The surface covered by this antibody Fv lay on a DUF3846 domain-containing protein from bacteria. It took in a short helical stretch with acidic loops on either side, along with neighbouring strands bearing hydrophobic side chains. Every structure and outcome here was computed by a predictive model, and none was measured.

The target sequence was: MKVIYIEGNDSEPVVKDIKGDLAELQSLVGGYIQVIYYHDVAIVCNEDGKFLELKPNRLIIDRDRNLYDIICGPMLVTSQIEDGSLTEEQIEKWKYVFS

The starting design was: VH: QVQLVQSGAEVKKPGASVKVSCKASGYTFTNDPMHWVRQAPGQGLEWMGNIKANNGDTNYAEKFKNRVTMTRDTSISTAYMELSRLRSDDTAVYYCARFRSSRGGTYWGQGTLVTVSS VL: DIVMTQSPLSLPVTPGEPASISCRSSQNNPYLQLLAVFEWYLQKPGQSPQLLIYKVSNRASGVPDRFSGSGSGTDFTLKISRVEAEDVGVYYCFQYLLYNVTFGQGTKVEIK

Predicted complex (target, then binder):
């Protein structure tokens, strides 16, 4: 499946082709995962990133355009469709949004 | 299956020190900070600080910064809290804890009563 | 330093009635507060504290659905829809922020 990987705050978004099984997702984020649904994507990140004191990566804005959350540590941007693979349109949009 | 097992109760005189141990099992000890929290009789929970088990880095609450030392021994998955220059208001139950907001869970030790009496 | 302020500090309840406990963080910077982790703990008489609610609103394993958490920013609420005798104890709110843990003062829930 095609996803966007963002290692840290100073990293550019990178398109990766991954298997997307739980073990790989957990390895990429460095622990158990949480999923944050955001517009047409699902953001995968460490569910304990704040307790583990992982570095802040990206801000999340809610539908009222207020600051909603901070993702800490490495993160993946995946699609909300069946296999989680991003379309080319989603890749272009979300690489720009998280640039 | 995660367990945090603490050393037994202690009675100390003012001016002494106490060292409480916390042995972890059921998870990889070096993955998580170990926290120490105390509770005086009839009082609330008071955080004392933590130690990062992987590297030994510590963060102490300001109230305890000059009297507390936290250490760990990764070979036996054990964390330690030492409180020096004890006073009667240090009489409390001392807990170790691992905090998580995940399926890995939050766990507390059984508590260690430290009584400081003149 | 951050202070977590709970209200009420004492909550006598009749079994079957609802109960509500509030907690407020003194951290007024909304950006820094996004880094916080917020939880509720219950300490039953003679026991270690036990996690009740994590990430503001998620029930820990084995916690009955009569417990619910809500809130955002600096203001948080724990609700019990119908208090039962087994719910007695001291409820603590908890915030983890910038390497530090802060507990609220505790709310003693007891049957009247």

Binder residues are marked HC for heavy chain or LC for light chain, numbered sequentially along each, and unmarked residues belong to the target. In the starting model, the helical residue F51 sat among HC F99, LC F94 and LC Y96. CDR-H3 met E47 and D48, CDR-L1 lay across L59, L67 and I70, and HC K52 formed a salt bridge with E53. Each round changed the running best, which at first was this design.

Round one tried LC F94S in CDR-L3, which was predicted to confer diminished binding against the running best. The phenylalanine had rested against F51, and with serine the model could not place the binder reliably. A small hydroxyl side chain probably could not replace that ring-to-ring contact.

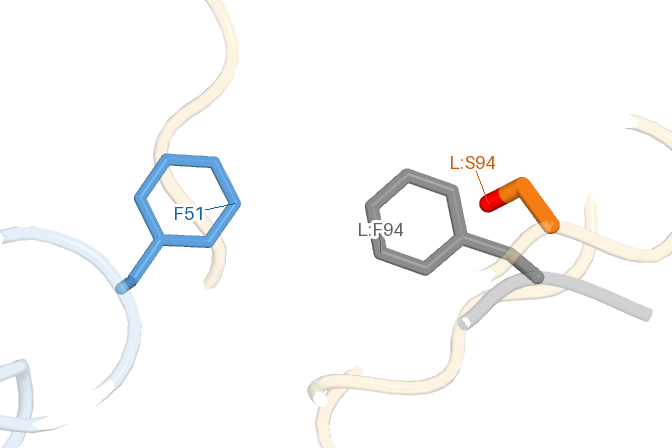
LC F94S is shown near the target's F51, with the old side chain in gray, the new one in orange and target residues in blue. Here and below, any dashes link polar atoms that lie close in one sampled model; some don't hold up in repeat predictions, and the text doesn't count them.

For the binder carrying LC L35W, in round two, the modelled association was disfavored. This CDR-L1 leucine had touched I70, and the variant had no dependable pose. Tryptophan is also hydrophobic, so its size or shape was the likelier difficulty.

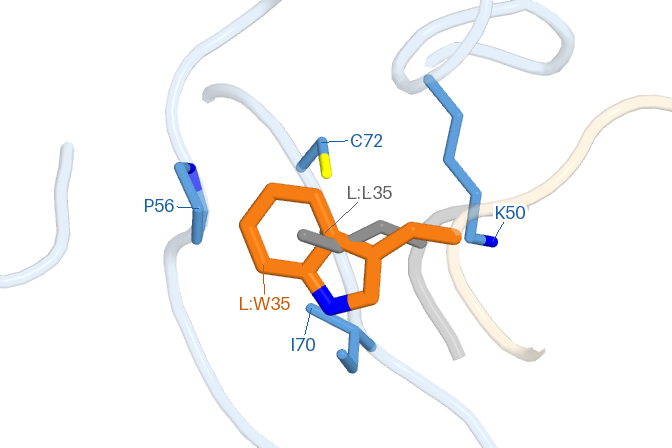
LC L35W is shown with the target's K50, P56, I70 and C72.

Round three combined HC N50L, HC S102T, LC Y31G and LC E39G, and its predicted binding was judged far worse. HC N50 had only grazed E53, but HC S102 had hydrogen-bonded to D48, LC Y31 had covered L59 and L67, and LC E39 had leaned on F51. No clear pose emerged. The glycines removed contacting side chains, though no single change could be blamed.

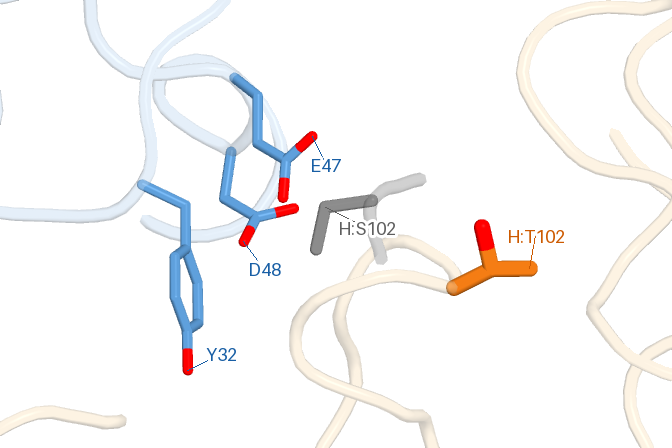
HC S102T is shown with the target's Y32, E47 and D48.

In round four, the LC Y96F variant was predicted to associate more readily than the running best. The ring kept its place against K50, F51 and E53. Losing the hydroxyl cost a hydrogen bond to E53, but LC Y99 gained a backbone hydrogen bond to that residue. The ring apparently mattered more than its polar tip, and the change was carried forward.

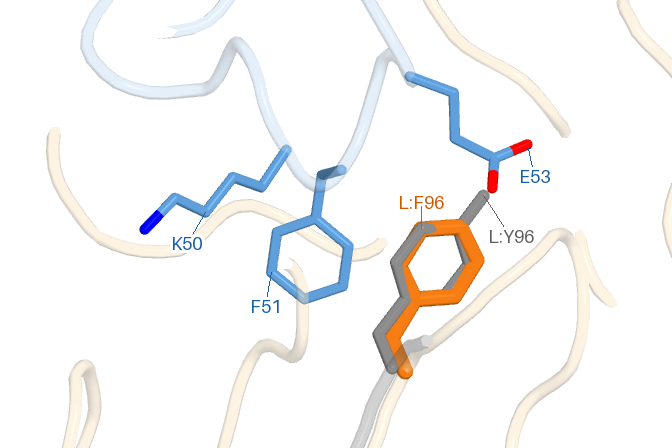
LC Y96F is shown with the target's K50, F51 and E53.

Round five brought HC S102I, LC A36E, LC F96W and LC Y99D, and the computed call was much worse. HC S102 had by then been hydrogen-bonding to E47, which an isoleucine side chain cannot do, and LC A36 had just brushed K50. The variant also enlarged the ring beside F51 and put an acid where LC Y99 had met the acidic E53. Any of these might explain why its placement was uncertain.

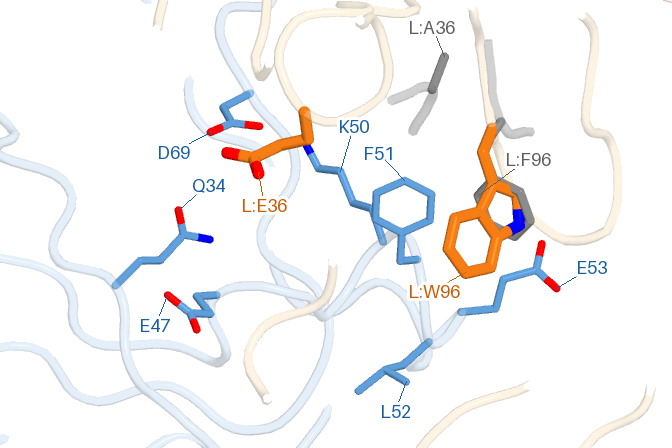
LC F96W and LC A36E are laid onto the earlier design's pose, near target residues including K50, F51 and E53.

Here is what LC F96N with LC L98I did in round six: it sharply lowered predicted affinity, leaving no trustworthy pose. LC L98 had scarcely reached E53, whereas LC F96 had contacted K50, F51 and E53. Trading that ring for a small amide was the more plausible cause, though it was not tested alone.

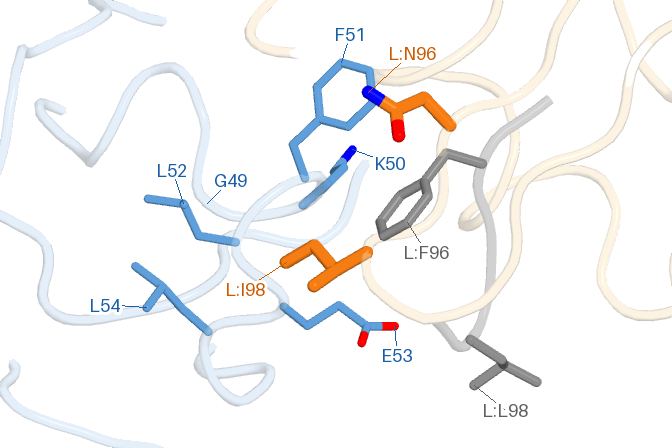
LC F96N and LC L98I are laid onto the earlier design's pose, near target residues including K50, F51 and E53.

Round seven tried HC S101Y in CDR-H3, which was predicted to confer improved binding. The tyrosine kept the serine's backbone hydrogen bond to D48 and its contact with F51, and added packing against E47 and D48. Next door, HC S102 gained hydrogen bonds to D48 and contact with Y32. The broader fit seemingly outweighed the loss of LC K55's hydrogen bond to the E47 backbone and of LC F96's contact with K50. This became the running best.

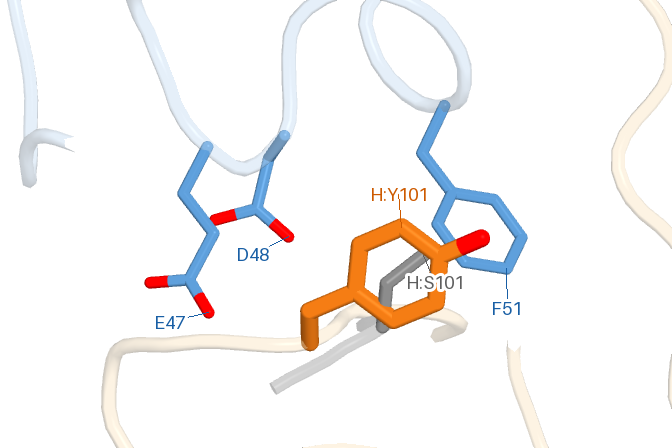
HC S101Y is shown with the target's E47, D48 and F51.

With LC Y31I and LC L35E, in round eight, the modelled association was strongly disfavored. The old side chains had lain against L59 and I70 respectively, and the new pair gave no settled pose. A carboxylate is costly to bury against isoleucine, although losing the tyrosine ring may also have contributed.

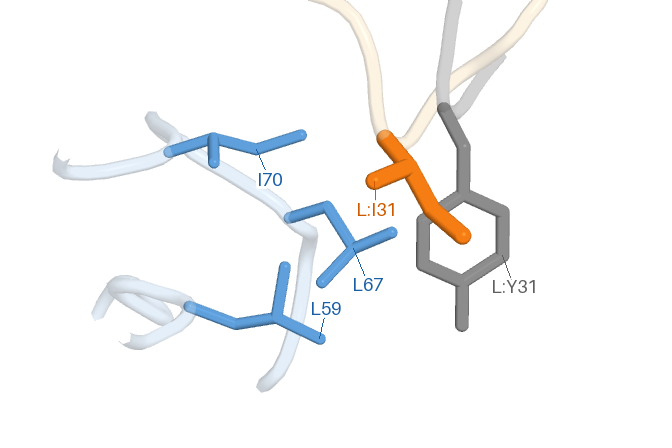
LC Y31I is laid onto the earlier design's pose, beside the target's L59, L67 and I70.

Round nine tested LC P30K, and its predicted binding was judged about equivalent. Neither proline nor lysine made lasting contact with the target from this CDR-L1 position, which fit the neutral result. The running best stayed as it was.

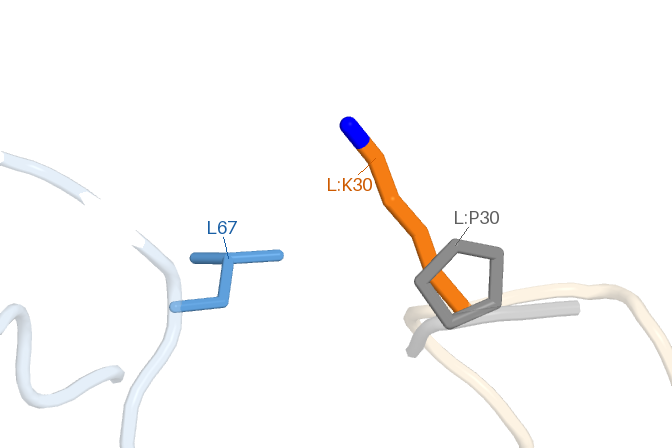
LC P30K is shown with the target's L67.

In round ten, the variant with HC R100G, LC Y31W, LC F96Y and LC L98S was predicted to associate far less readily, and it could not be positioned with confidence. Glycine removed HC R100's salt bridge with D48 and its packing against L52. The other changes enlarged the ring at L59, restored the hydroxyl dropped in round four and altered a marginal contact with E53. The salt bridge was a reasonable suspect, but only one of several.

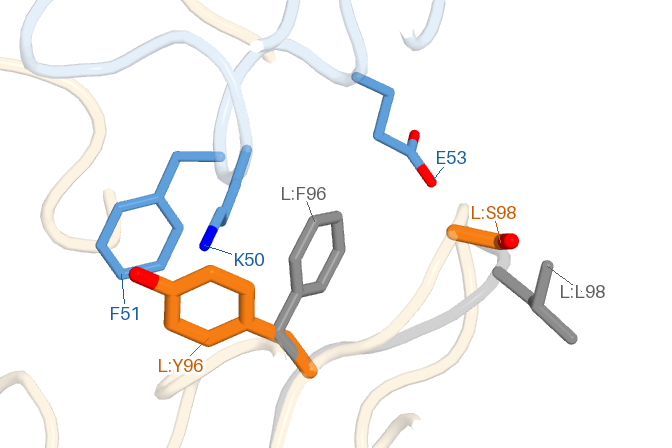
LC F96Y and LC L98S are laid onto the earlier design's pose, near the target's K50, F51 and E53.

Round eleven paired LC L35D with LC F96H, and the computed call was far worse, without a reliable pose. Both changes put polar groups where hydrophobic ones had been, against I70 and F51 respectively. That probably suited neither surface, though the effects could not be separated.

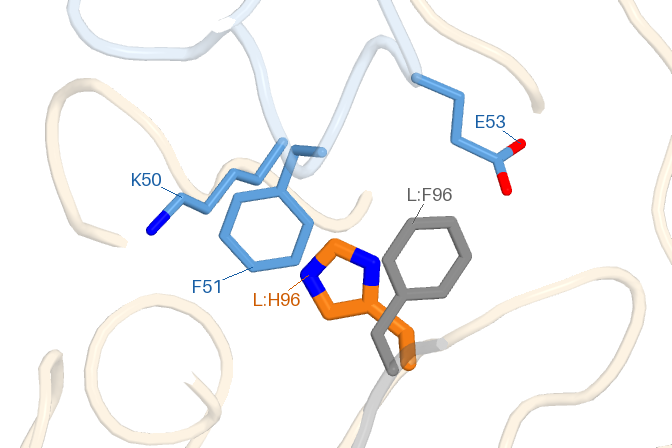
LC F96H is laid onto the earlier design's pose, beside the target's K50, F51 and E53.

Round twelve joined HC N54D, HC R103A, LC P30K and LC L34T, and together they raised predicted affinity. HC position 54 stayed clear of the target, and the alanine touched Y32 as the arginine had. The lysine, neutral alone earlier, now skimmed N66 and L67. The threonine preserved the leucine's backbone hydrogen bond to K50 and its contacts with L67, D69 and I70, while LC V37 lost touch with K50. These small shifts did not explain the gain, and all four changes went forward together.

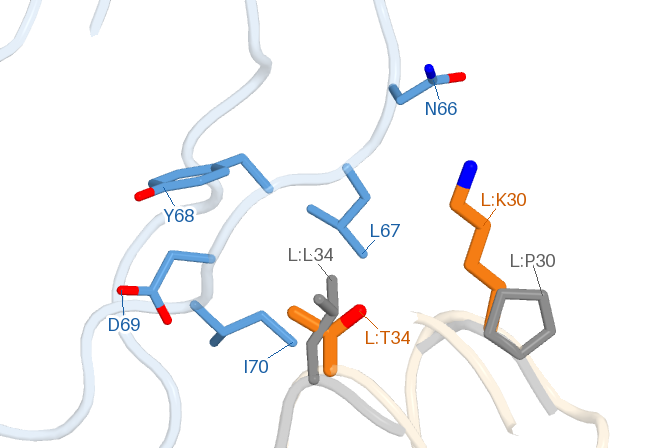
LC L34T and LC P30K are shown with the target's N66, L67, Y68, D69 and I70.

Round thirteen tried HC P33N with LC Y99G, a pair predicted to confer improved binding. In CDR-H1, the proline had made no steady contact, but the asparagine hydrogen-bonded to E53. The glycine gave up the tyrosine's packing and backbone hydrogen bond at E53, and both LC V37 and LC F96 regained contact with K50. An amide is a natural partner for a carboxylate, yet the credit belonged to the pair, and both were kept.

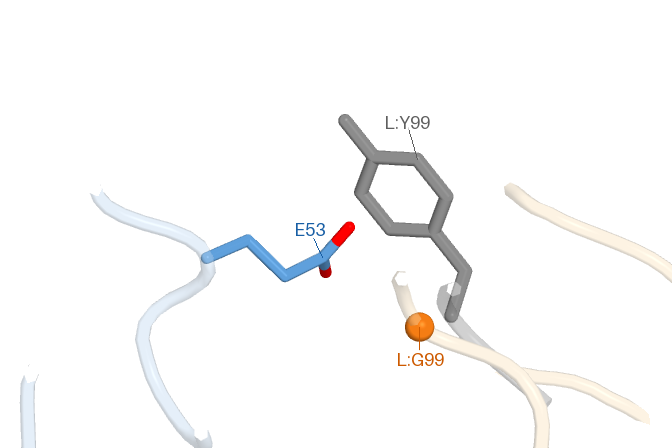
LC Y99G is shown with the target's E53.

For the binder carrying LC V37I, in round fourteen, the modelled association was on par with the running best. Isoleucine met K50 and F51 just as valine had, although LC F96 slipped off K50. The extra carbon appeared to fit without helping, so valine stayed.

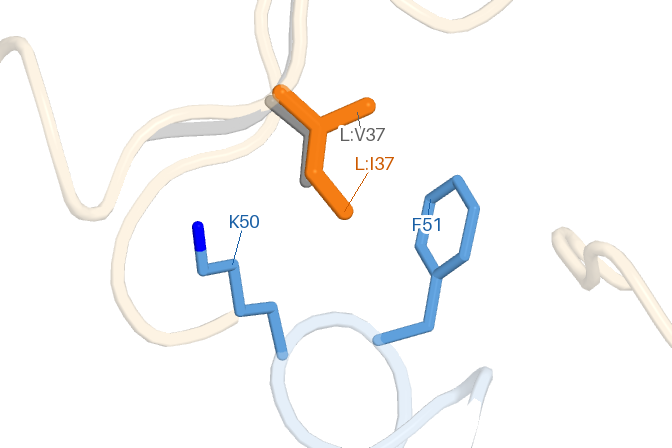
LC V37I is shown with the target's K50 and F51.

Round fifteen combined LC V37G and LC E39G, and its predicted binding was judged much worse, with the pose left unresolved. The valine had pressed against K50 and F51, while the glutamate by now only grazed F51. The glycines may have left a hollow there or loosened the binder's own structure.

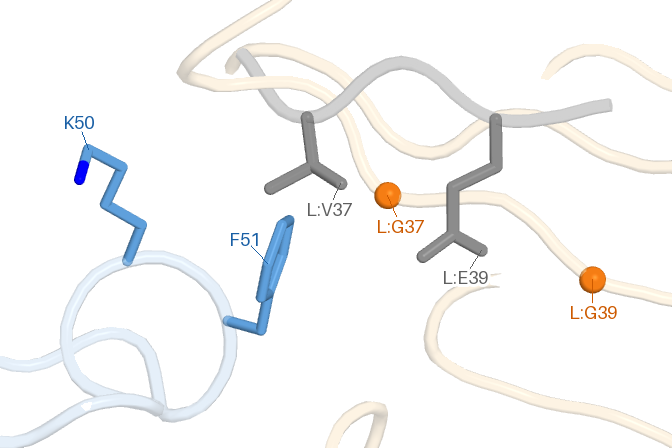
LC V37G and LC E39G are shown with the target's K50 and F51.

In round sixteen, the LC L98M variant was predicted to associate about as readily as the running best. Both side chains made only glancing contact with E53, so little seemed to be at stake. The change was not kept.

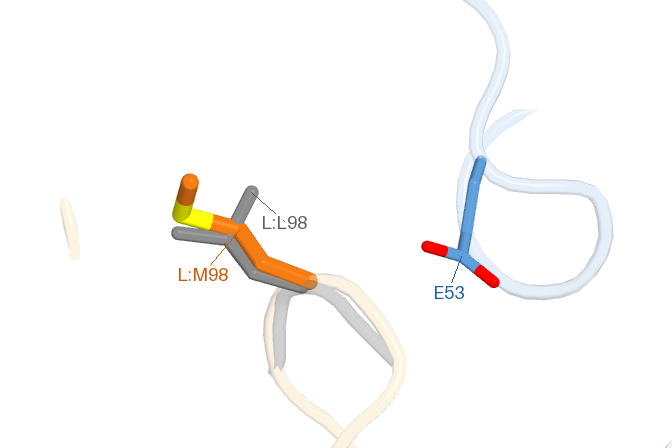
LC L98M is shown with the target's E53.

Round seventeen brought HC N33K, HC F99I, LC Y31W and LC F94Y, and the computed call was far worse. The changes replaced the asparagine bonded to E53, altered two phenylalanines flanking F51 and enlarged the tyrosine spanning L59, L67 and I70. No convincing pose remained. Lysine could in principle pair with E53, but any benefit was hidden among the other changes.

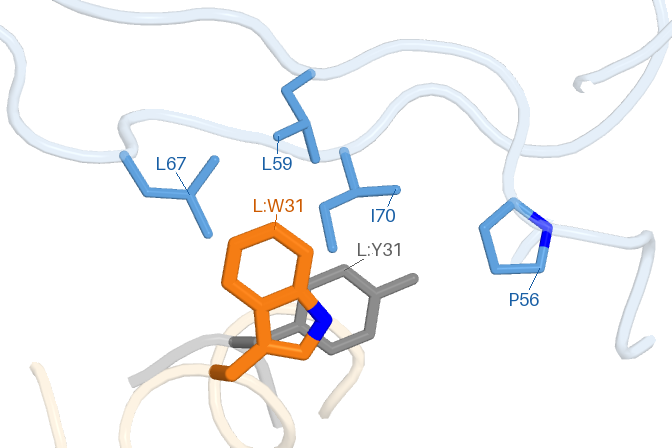
LC Y31W is shown with the target's P56, L59, L67 and I70.

In round eighteen, HC N33Y with LC T34M lowered predicted affinity. The tyrosine lay against L52 in place of the hydrogen bond to E53, and HC K52 lost its salt bridge to E53, though LC G99 gained a backbone hydrogen bond there. Methionine kept the backbone bond to K50 and traded contact with D69 for Y68. Weaker polar pairing at E53 was a plausible cause, but the methionine could not be ruled out.

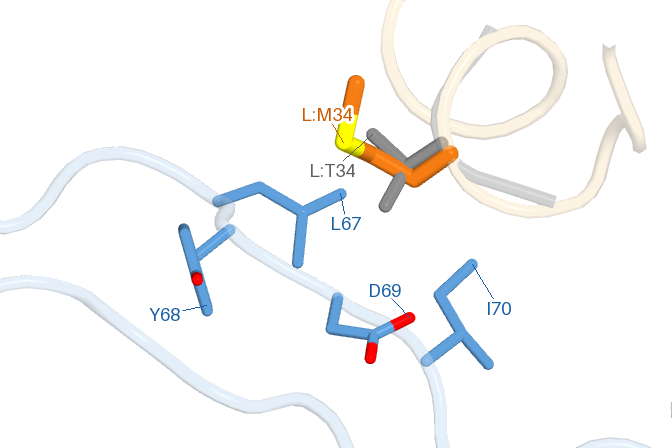
LC T34M is shown with the target's L67, Y68, D69 and I70.

The overall best was therefore the design from round thirteen, predicted to bind far better than the start, with a confidently modelled interface. It carried HC P33N, N54D, S101Y and R103A, together with LC P30K, L34T, Y96F and Y99G.

Its sequence was: VH: QVQLVQSGAEVKKPGASVKVSCKASGYTFTNDNMHWVRQAPGQGLEWMGNIKADNGDTNYAEKFKNRVTMTRDTSISTAYMELSRLRSDDTAVYYCARFRYSAGGTYWGQGTLVTVSS VL: DIVMTQSPLSLPVTPGEPASISCRSSQNNKYLQTLAVFEWYLQKPGQSPQLLIYKVSNRASGVPDRFSGSGSGTDFTLKISRVEAEDVGVYYCFQFLLGNVTFGQGTKVEIK

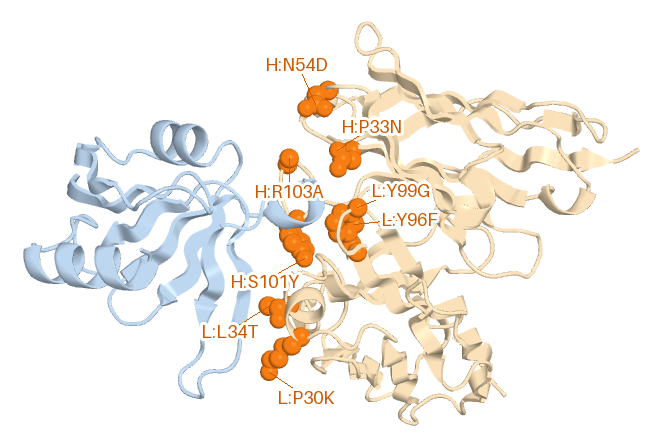
The whole final complex is shown with the target in pale blue, the binder in pale orange and the side chains that differ from the start as orange spheres.

So what did this target want from a binder? The predictions favored an aromatic surround for F51, built from HC F99, HC Y101, LC F94 and LC F96, with valine or isoleucine at LC 37. Single changes supported phenylalanine at LC 94 and LC 96, and tyrosine at HC 101. Over L59, L67 and I70, the favored design kept LC Y31 and the moderately sized LC L35, while LC T34 reached K50 through a backbone hydrogen bond.

At the acidic loops, the predictions favored positive charges and hydrogen-bond donors: HC R100 and HC S102 for D48, LC K55 for E47, and HC K52 and HC N33 for E53. They argued against serine at LC 94 and tryptophan at LC 35. More tentatively, because the changes came in groups, they also argued against acids facing I70, polar replacements for LC F96, and glycine in place of the side chains that met F51, D48 or L59.